A binder for this site has to satisfy two kinds of surface at once. The target, the pEK499-p136 HEPN domain-containing protein from Bradyrhizobium, offers helices where leucine and isoleucine lie among acidic side chains, and beside them a flexible-looking tail ending in phenylalanine. The greasy parts need covering without stranding the charges. All structures and binding outcomes here are computed, not measured.

The target sequence is: MALTKLQRKLITEIEHIASSAGQDYRHIEEYEEAARTPKLRIIKKQMIIGDVVALYTLADELLSNVICHVYFKKPGKGFSYKALWRTKKFSAFAYHVLDNLYPLQKMSLIHEIKPVPKNIRDTLNRLNALRNALAHSFFPENRKSYRETKAVTYKDHDIFSNEGFDLFATDGQELIDYLLERAYGVKPDSF

The starting minibinder is: MRRFLIGSAKKILEKHGDDIEEAVKAFEAYLSRIRGIIDPDVDSFEEVVELVRNALEVLERLRS

The binder's first helix lies across the target helices and continues to the tail, which its second helix also meets. Each variant is built on the best design so far. Edited residues always belong to the binder, and the residues they contact belong to the target.

The first variant combines Gly7Ile and Tyr30Val. Gly7 only grazes target Gln173, while Tyr30 lies against tail residues Val186, Lys187, Pro188 and Phe191. With these edits installed, the binder is predicted to be far inferior. It finds no reliable binding position. Valine may be too short to replace the ring, or isoleucine may crowd a spot that glycine leaves open.

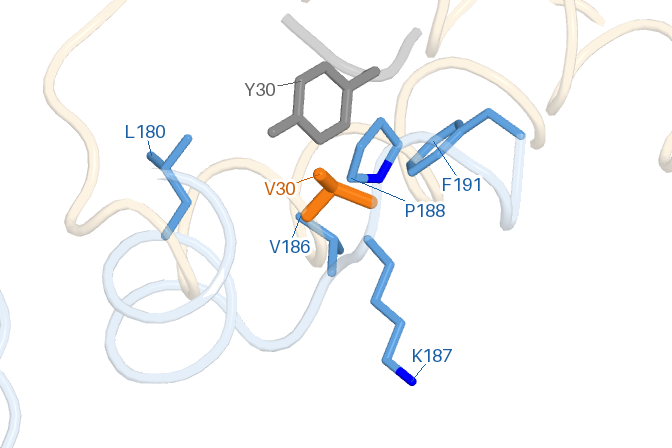
Tyr30Val, overlaid on the earlier pose near target Val186, Pro188 and Phe191, with the old side chain gray, the new one orange and target residues blue. In every panel, a dashed line is a polar contact in that particular model; the text counts only contacts that most of the models share.

Next come Phe4Ile and Phe45Arg. Phe4 touches target Leu55, Leu58, Gly172, Gln173 and Ile176, and Phe45 has no lasting contact. This variant is expected to bind more strongly than the starting design, and both edits are kept. Ile4 gives up Leu58 and Gly172 but holds the rest, including a backbone hydrogen bond to Gln173, while binder Ile38 now reaches Leu58. The smaller side chain may let the binder settle better, though Arg45, away from the interface, could also contribute.

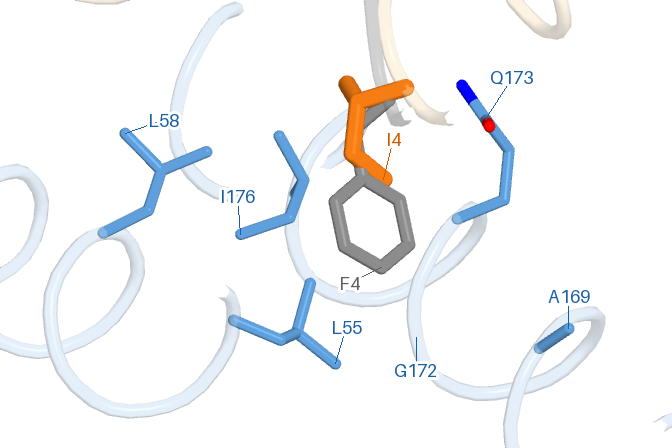
Phe4Ile among target Leu55, Leu58, Gln173 and Ile176.

Gly7Thr, Tyr30Arg and Arg33Ile follow. Gly7 skims Gln173, Tyr30 and Arg33 both cover Val186 and Phe191, and Arg33 hydrogen-bonds to the Tyr184 backbone. Predicted recognition of the target is much poorer than in the best design so far. No dependable complex emerges, perhaps because two supports for the tail change together.

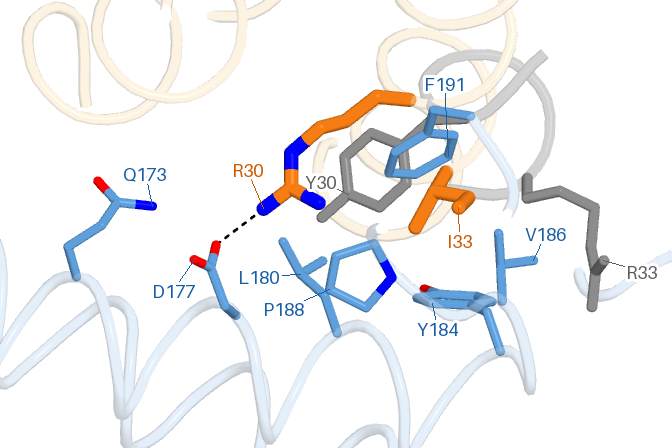
Tyr30Arg and Arg33Ile with target Tyr184, Val186, Pro188 and Phe191.

Another variant carries Lys15Glu, Ile37Leu and Ile38Thr. Lys15 hydrogen-bonds to the backbone of Asp189 and Ser190, Ile37 touches Tyr184, and Ile38 touches Leu58 and Leu180. Modeling suggests that the binder loses much of its affinity. Its placement is uncertain, but glutamate cannot donate lysine's hydrogen bonds and may repel Asp189, while threonine brings a hydroxyl to a greasy patch.

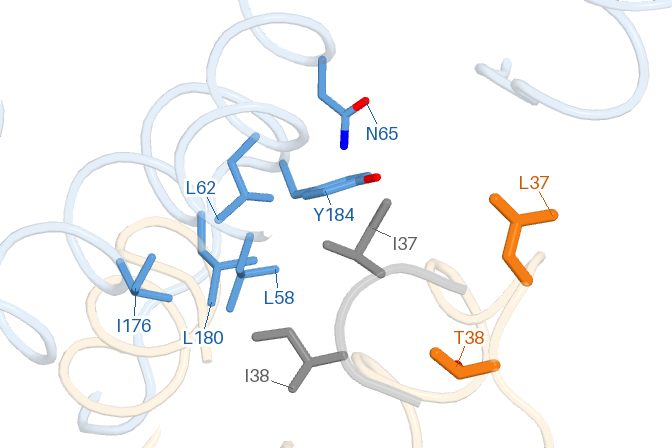
Ile37Leu and Ile38Thr, overlaid on the earlier pose near target Leu58, Leu180 and Tyr184.

Three changes are then made: Lys15Asp, Ala26Arg and Ile38Thr. Lys15 and Ala26 both meet target Phe191, and Ile38 covers Leu58 and Leu180. The predicted outcome is a steep decline, with no settled binding geometry. This variant shares with the previous one an acid at position 15 and threonine at 38, so either could be responsible.

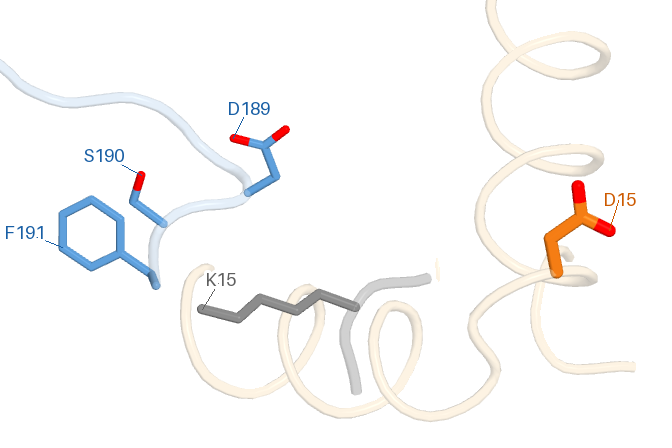
Lys15Asp, overlaid on the earlier pose beside target Asp189, Ser190 and Phe191.

Gly7Gln, Ala26Val and Tyr30Leu alter the glycine near Gln173 and two residues that rest against Phe191. With them installed, the binder is expected to prove far inferior. Its position on the target is unresolved. Added bulk at 7 or 26 and the missing ring at 30 are all plausible causes.

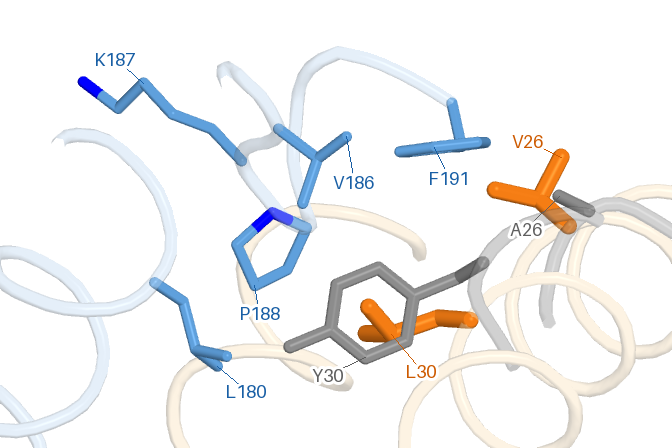
Tyr30Leu and Ala26Val, overlaid on the earlier pose near target Val186, Pro188 and Phe191.

Met1Val, Ile12Thr and Lys15Asp span the binder's first helix and its tip. Met1 touches Ala54 and Leu55, Ile12 touches Pro188, and Lys15 holds the tail backbone. Computed binding is much weaker than for the best design so far, and no trustworthy arrangement appears. An acid again faces Asp189, although shortening the two hydrophobic side chains may matter too.

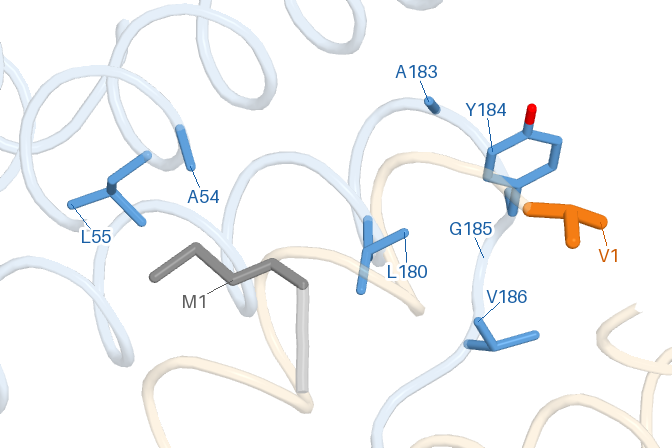
Met1Val, overlaid on the earlier pose near target Ala54 and Leu55.

Ile12Trp and Tyr30Leu replace two residues that share target Pro188. In this variant, modeled recognition is far poorer, with no convincing fit. Tryptophan may be too large beside the proline, and a ring added at 12 evidently does not make up for one removed at 30.

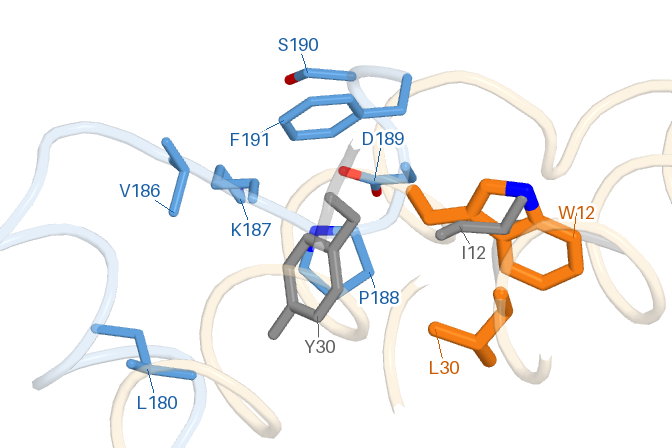
Tyr30Leu and Ile12Trp, overlaid on the earlier pose around target Pro188 and Phe191.

The next pair is Arg3Lys and Ala29Ile. Arg3 forms a salt bridge with Asp51 and leans on Phe165 and Ala169, while Ala29 touches Phe191. Modeling points to a large loss of affinity and leaves the binder's position in doubt. Lysine keeps the charge but lacks arginine's reach and flat end, and branched isoleucine may fit poorly against Phe191.

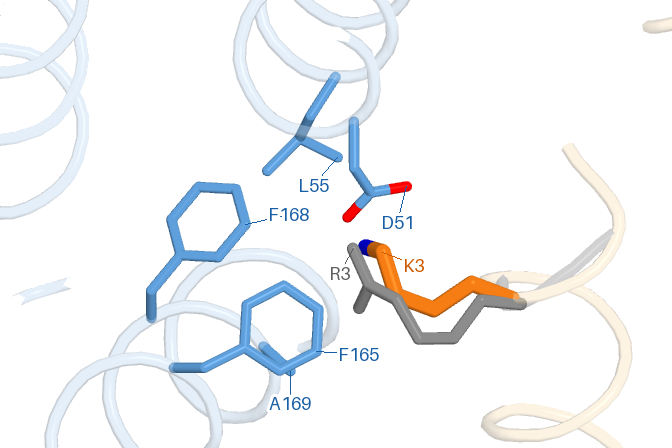
Arg3Lys with target Asp51, Phe165 and Ala169.

Ser8Ile, Arg35Glu and Leu62Arg arrive together. Ser8 sits against Pro188, and neither of the others contacts the target consistently. The predicted result is an improvement, and all three are carried forward. Ile8 offers Pro188 a larger nonpolar surface, the backbone of Glu35 hydrogen-bonds to Tyr184, and binder Ile34 also gains Tyr184. Arg62 stays clear of the target. Better burial of the proline and a better-seated loop may share the credit.

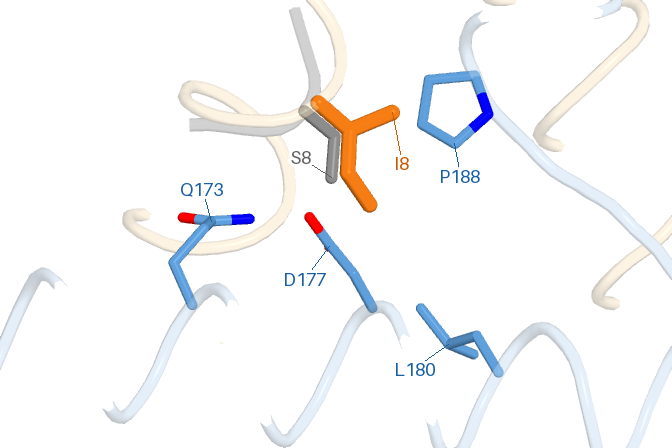
Ser8Ile among target Gln173, Asp177, Leu180 and Pro188.

Arg3Leu, Tyr30Leu and Ile34Leu remove the Asp51 salt bridge, the ring against the tail, and an isoleucine touching Leu180 and Tyr184. With these leucines installed, the binder is predicted to be far inferior. It has no well-defined place on the target, possibly because hydrophobic surface alone cannot replace charge pairing and shape.

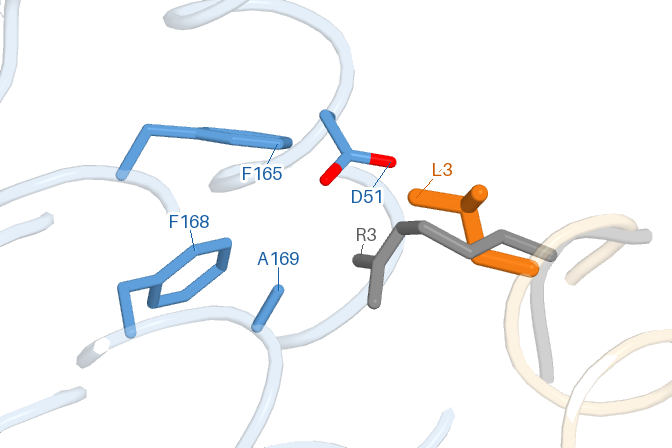
Arg3Leu, overlaid on the earlier pose near target Asp51, Phe165 and Ala169.

Ile20Glu, Ala29Glu and Leu56Lys each introduce a charge. Of the old residues, only Ala29 steadily touches the target, at Phe191. The variant is expected to bind more strongly, and it becomes the best design so far. Glu29 still meets Phe191, and the other two remain outside the interface. Binder Met1 gains Ala54 and Leu55, and Glu35 gains Ser80. The edited residues' own contacts do not explain the gain, though a more polar exterior may suit the binder's fold.

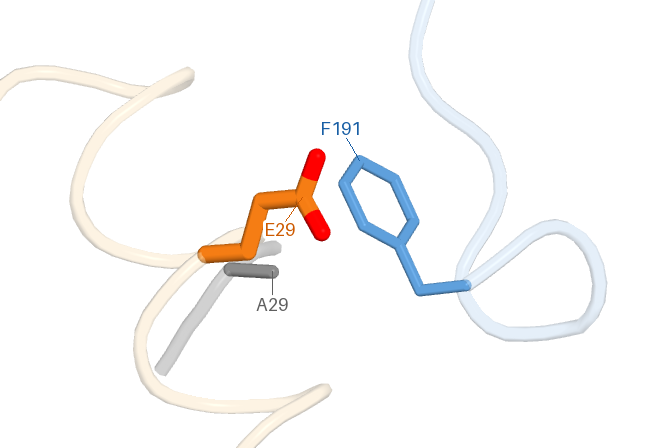
Ala29Glu beside target Phe191.

Met1Leu, Lys11Arg and Glu35Ala come next. Met1 covers Ala54, Leu55 and Leu58, Lys11 pairs with Asp177, and Glu35 makes hydrogen bonds with Ser80 and the backbone of Tyr81 and Lys82. Predicted recognition is much poorer. Leu1 keeps methionine's partners and Arg11 even adds a salt bridge to Asp189, but Ala35 loses contact altogether. The vanished polar network is the likeliest cause.

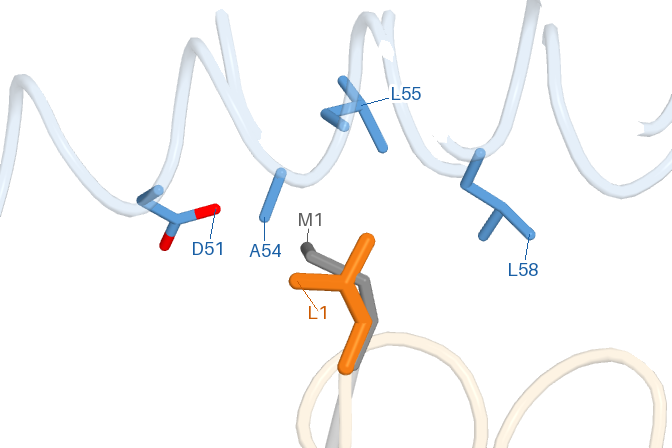
Met1Leu with target Ala54, Leu55 and Leu58.

His16Thr, Ile34Lys and Glu35Ala change a hydrogen-bond partner of the Phe191 backbone, the cover for Leu180 and Tyr184, and the link to Ser80 and Lys82. Modeling suggests a severe loss of affinity, with no credible docking position. Besides the missing glutamate, a charge pressed against Leu180 is probably costly.

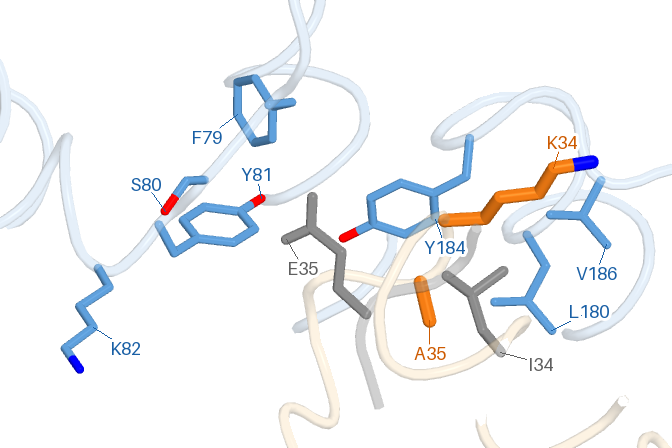
Glu35Ala and Ile34Lys near target Ser80, Lys82, Leu180 and Tyr184.

The binder next receives Ala26Lys, Glu29Asp and Ile37Lys. Ala26 and Glu29 flank Phe191, and Ile37 touches target Glu61, Leu62 and Tyr184. The computed outcome is a decline. Lys26 and Asp29 still reach Phe191, and Lys37 forms a salt bridge with Glu61 while keeping its other partners. That bridge may not repay the cost of putting charges against nonpolar surfaces.

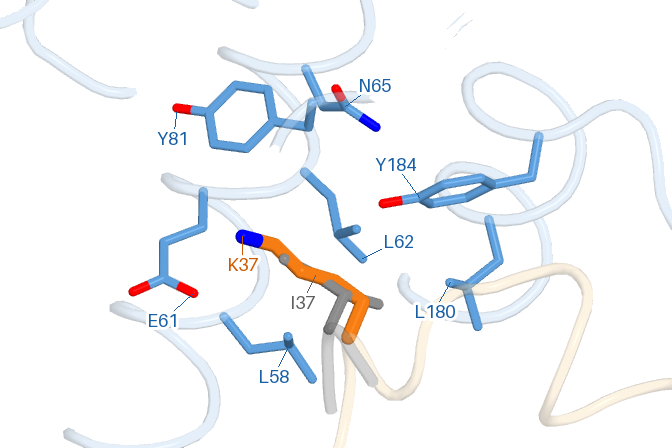
Ile37Lys among target Glu61, Leu62 and Tyr184.

Met1Leu, Tyr30Leu and Glu35Asp revisit the contacts with the Leu55 patch, the tail and the Ser80 loop. With them installed, the binder is expected to be inferior. Leu1 drops Leu55, and Leu30 drops Lys187 but holds the rest of the tail, so leucine at 30 does not by itself prevent docking. Asp35 forms a salt bridge with Lys82 yet loses Ser80, Tyr81 and Tyr184, which suggests that glutamate's length matters.

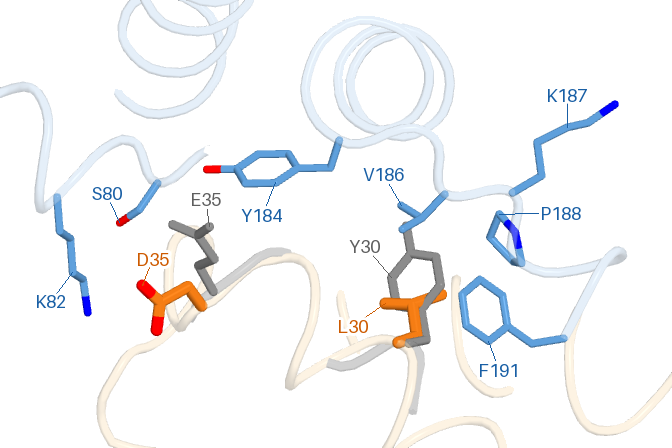
Glu35Asp and Tyr30Leu with target Ser80, Lys82, Val186 and Phe191.

Met1Phe, Ile4Thr and Arg33Val are tried together. Met1 and Ile4 both touch Leu55, Ile4 also meets Gln173 and Ile176, and Arg33 covers Val186 and Phe191. The variant is predicted to bind much more weakly. Val33 keeps arginine's partners, but neither Phe1 nor Thr4 reaches Leu55. Uncovering that leucine probably contributes.

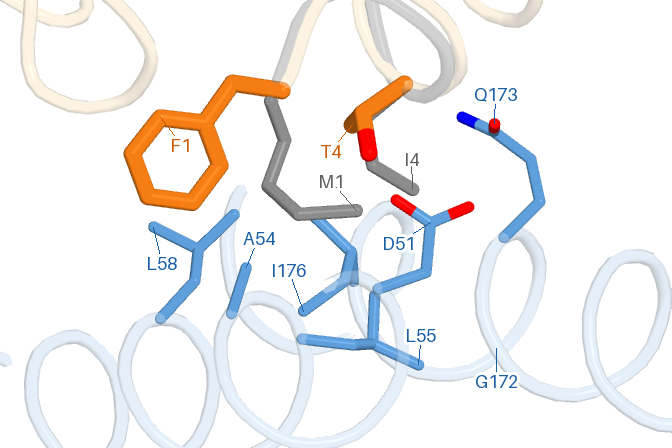
Ile4Thr and Met1Phe near target Ala54, Leu55, Leu58 and Ile176.

Ile4Phe, Ile8Ala and Arg33Lys replace residues that touch the Leu55 and Ile176 patch, Pro188, and Val186 and Phe191, respectively. Modeled recognition is far poorer. Lys33 holds the same partners, whereas Ala8 only brushes Pro188. Phe4 reaches Leu58 and Leu180 but misses Leu55, as binder Met1 now does too. Thinner cover over both Leu55 and Pro188 is a likely explanation.

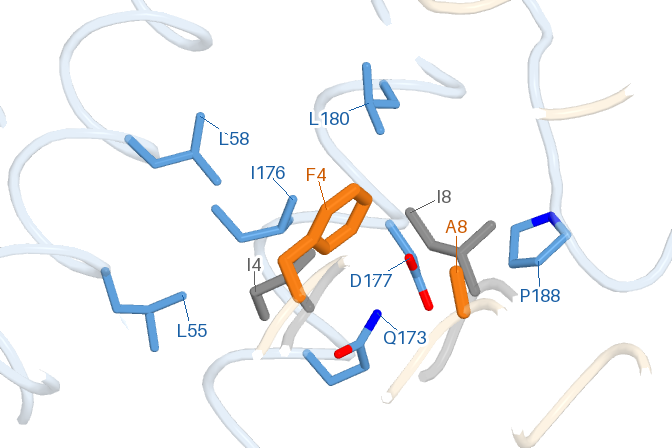
Ile4Phe and Ile8Ala among target Leu55, Leu58, Ile176 and Pro188.

The best design overall carries Phe4Ile, Ser8Ile, Ile20Glu, Ala29Glu, Arg35Glu, Phe45Arg, Leu56Lys and Leu62Arg. It is predicted to bind far better than the starting design, with a confidently modeled interface.

Its sequence is: MRRILIGIAKKILEKHGDDEEEAVKAFEEYLSRIEGIIDPDVDSREEVVELVRNAKEVLERRRS

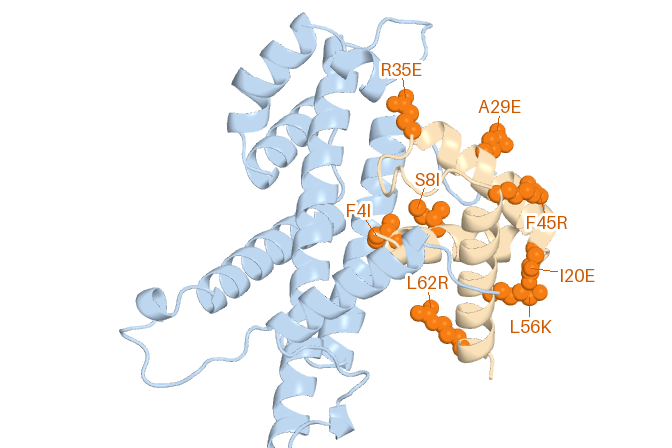
The whole final complex, with the target pale blue, the binder pale orange and the side chains that differ from the start as orange spheres.

Because the edits come in groups, preferences at single positions remain inferences. Along the target helices, the predictions favor methionine at binder position 1 and isoleucine at 4 to cover Leu55, with Arg3 and Lys11 pairing with target Asp51 and Asp177. They favor isoleucines at 34, 37 and 38 over the patch formed by target Leu58, Leu62, Leu180 and Tyr184, and a glutamate at 35 long enough to engage the Ser80 loop.

At the target's tail, they favor binder Ile8, Ile12 and Tyr30 around Pro188, hydrogen-bond donors such as Lys15 and His16 for the backbone, and Ala26, Glu29 and Arg33 beside Phe191. Charged residues are welcome on the binder's exterior. The predictions argue against an acid at 15, polar replacements for the interface isoleucines, shortening Glu35, and trading a close fit for an extra salt bridge. Replacing Gly7 or Tyr30 also looks risky, although neither is ever changed alone.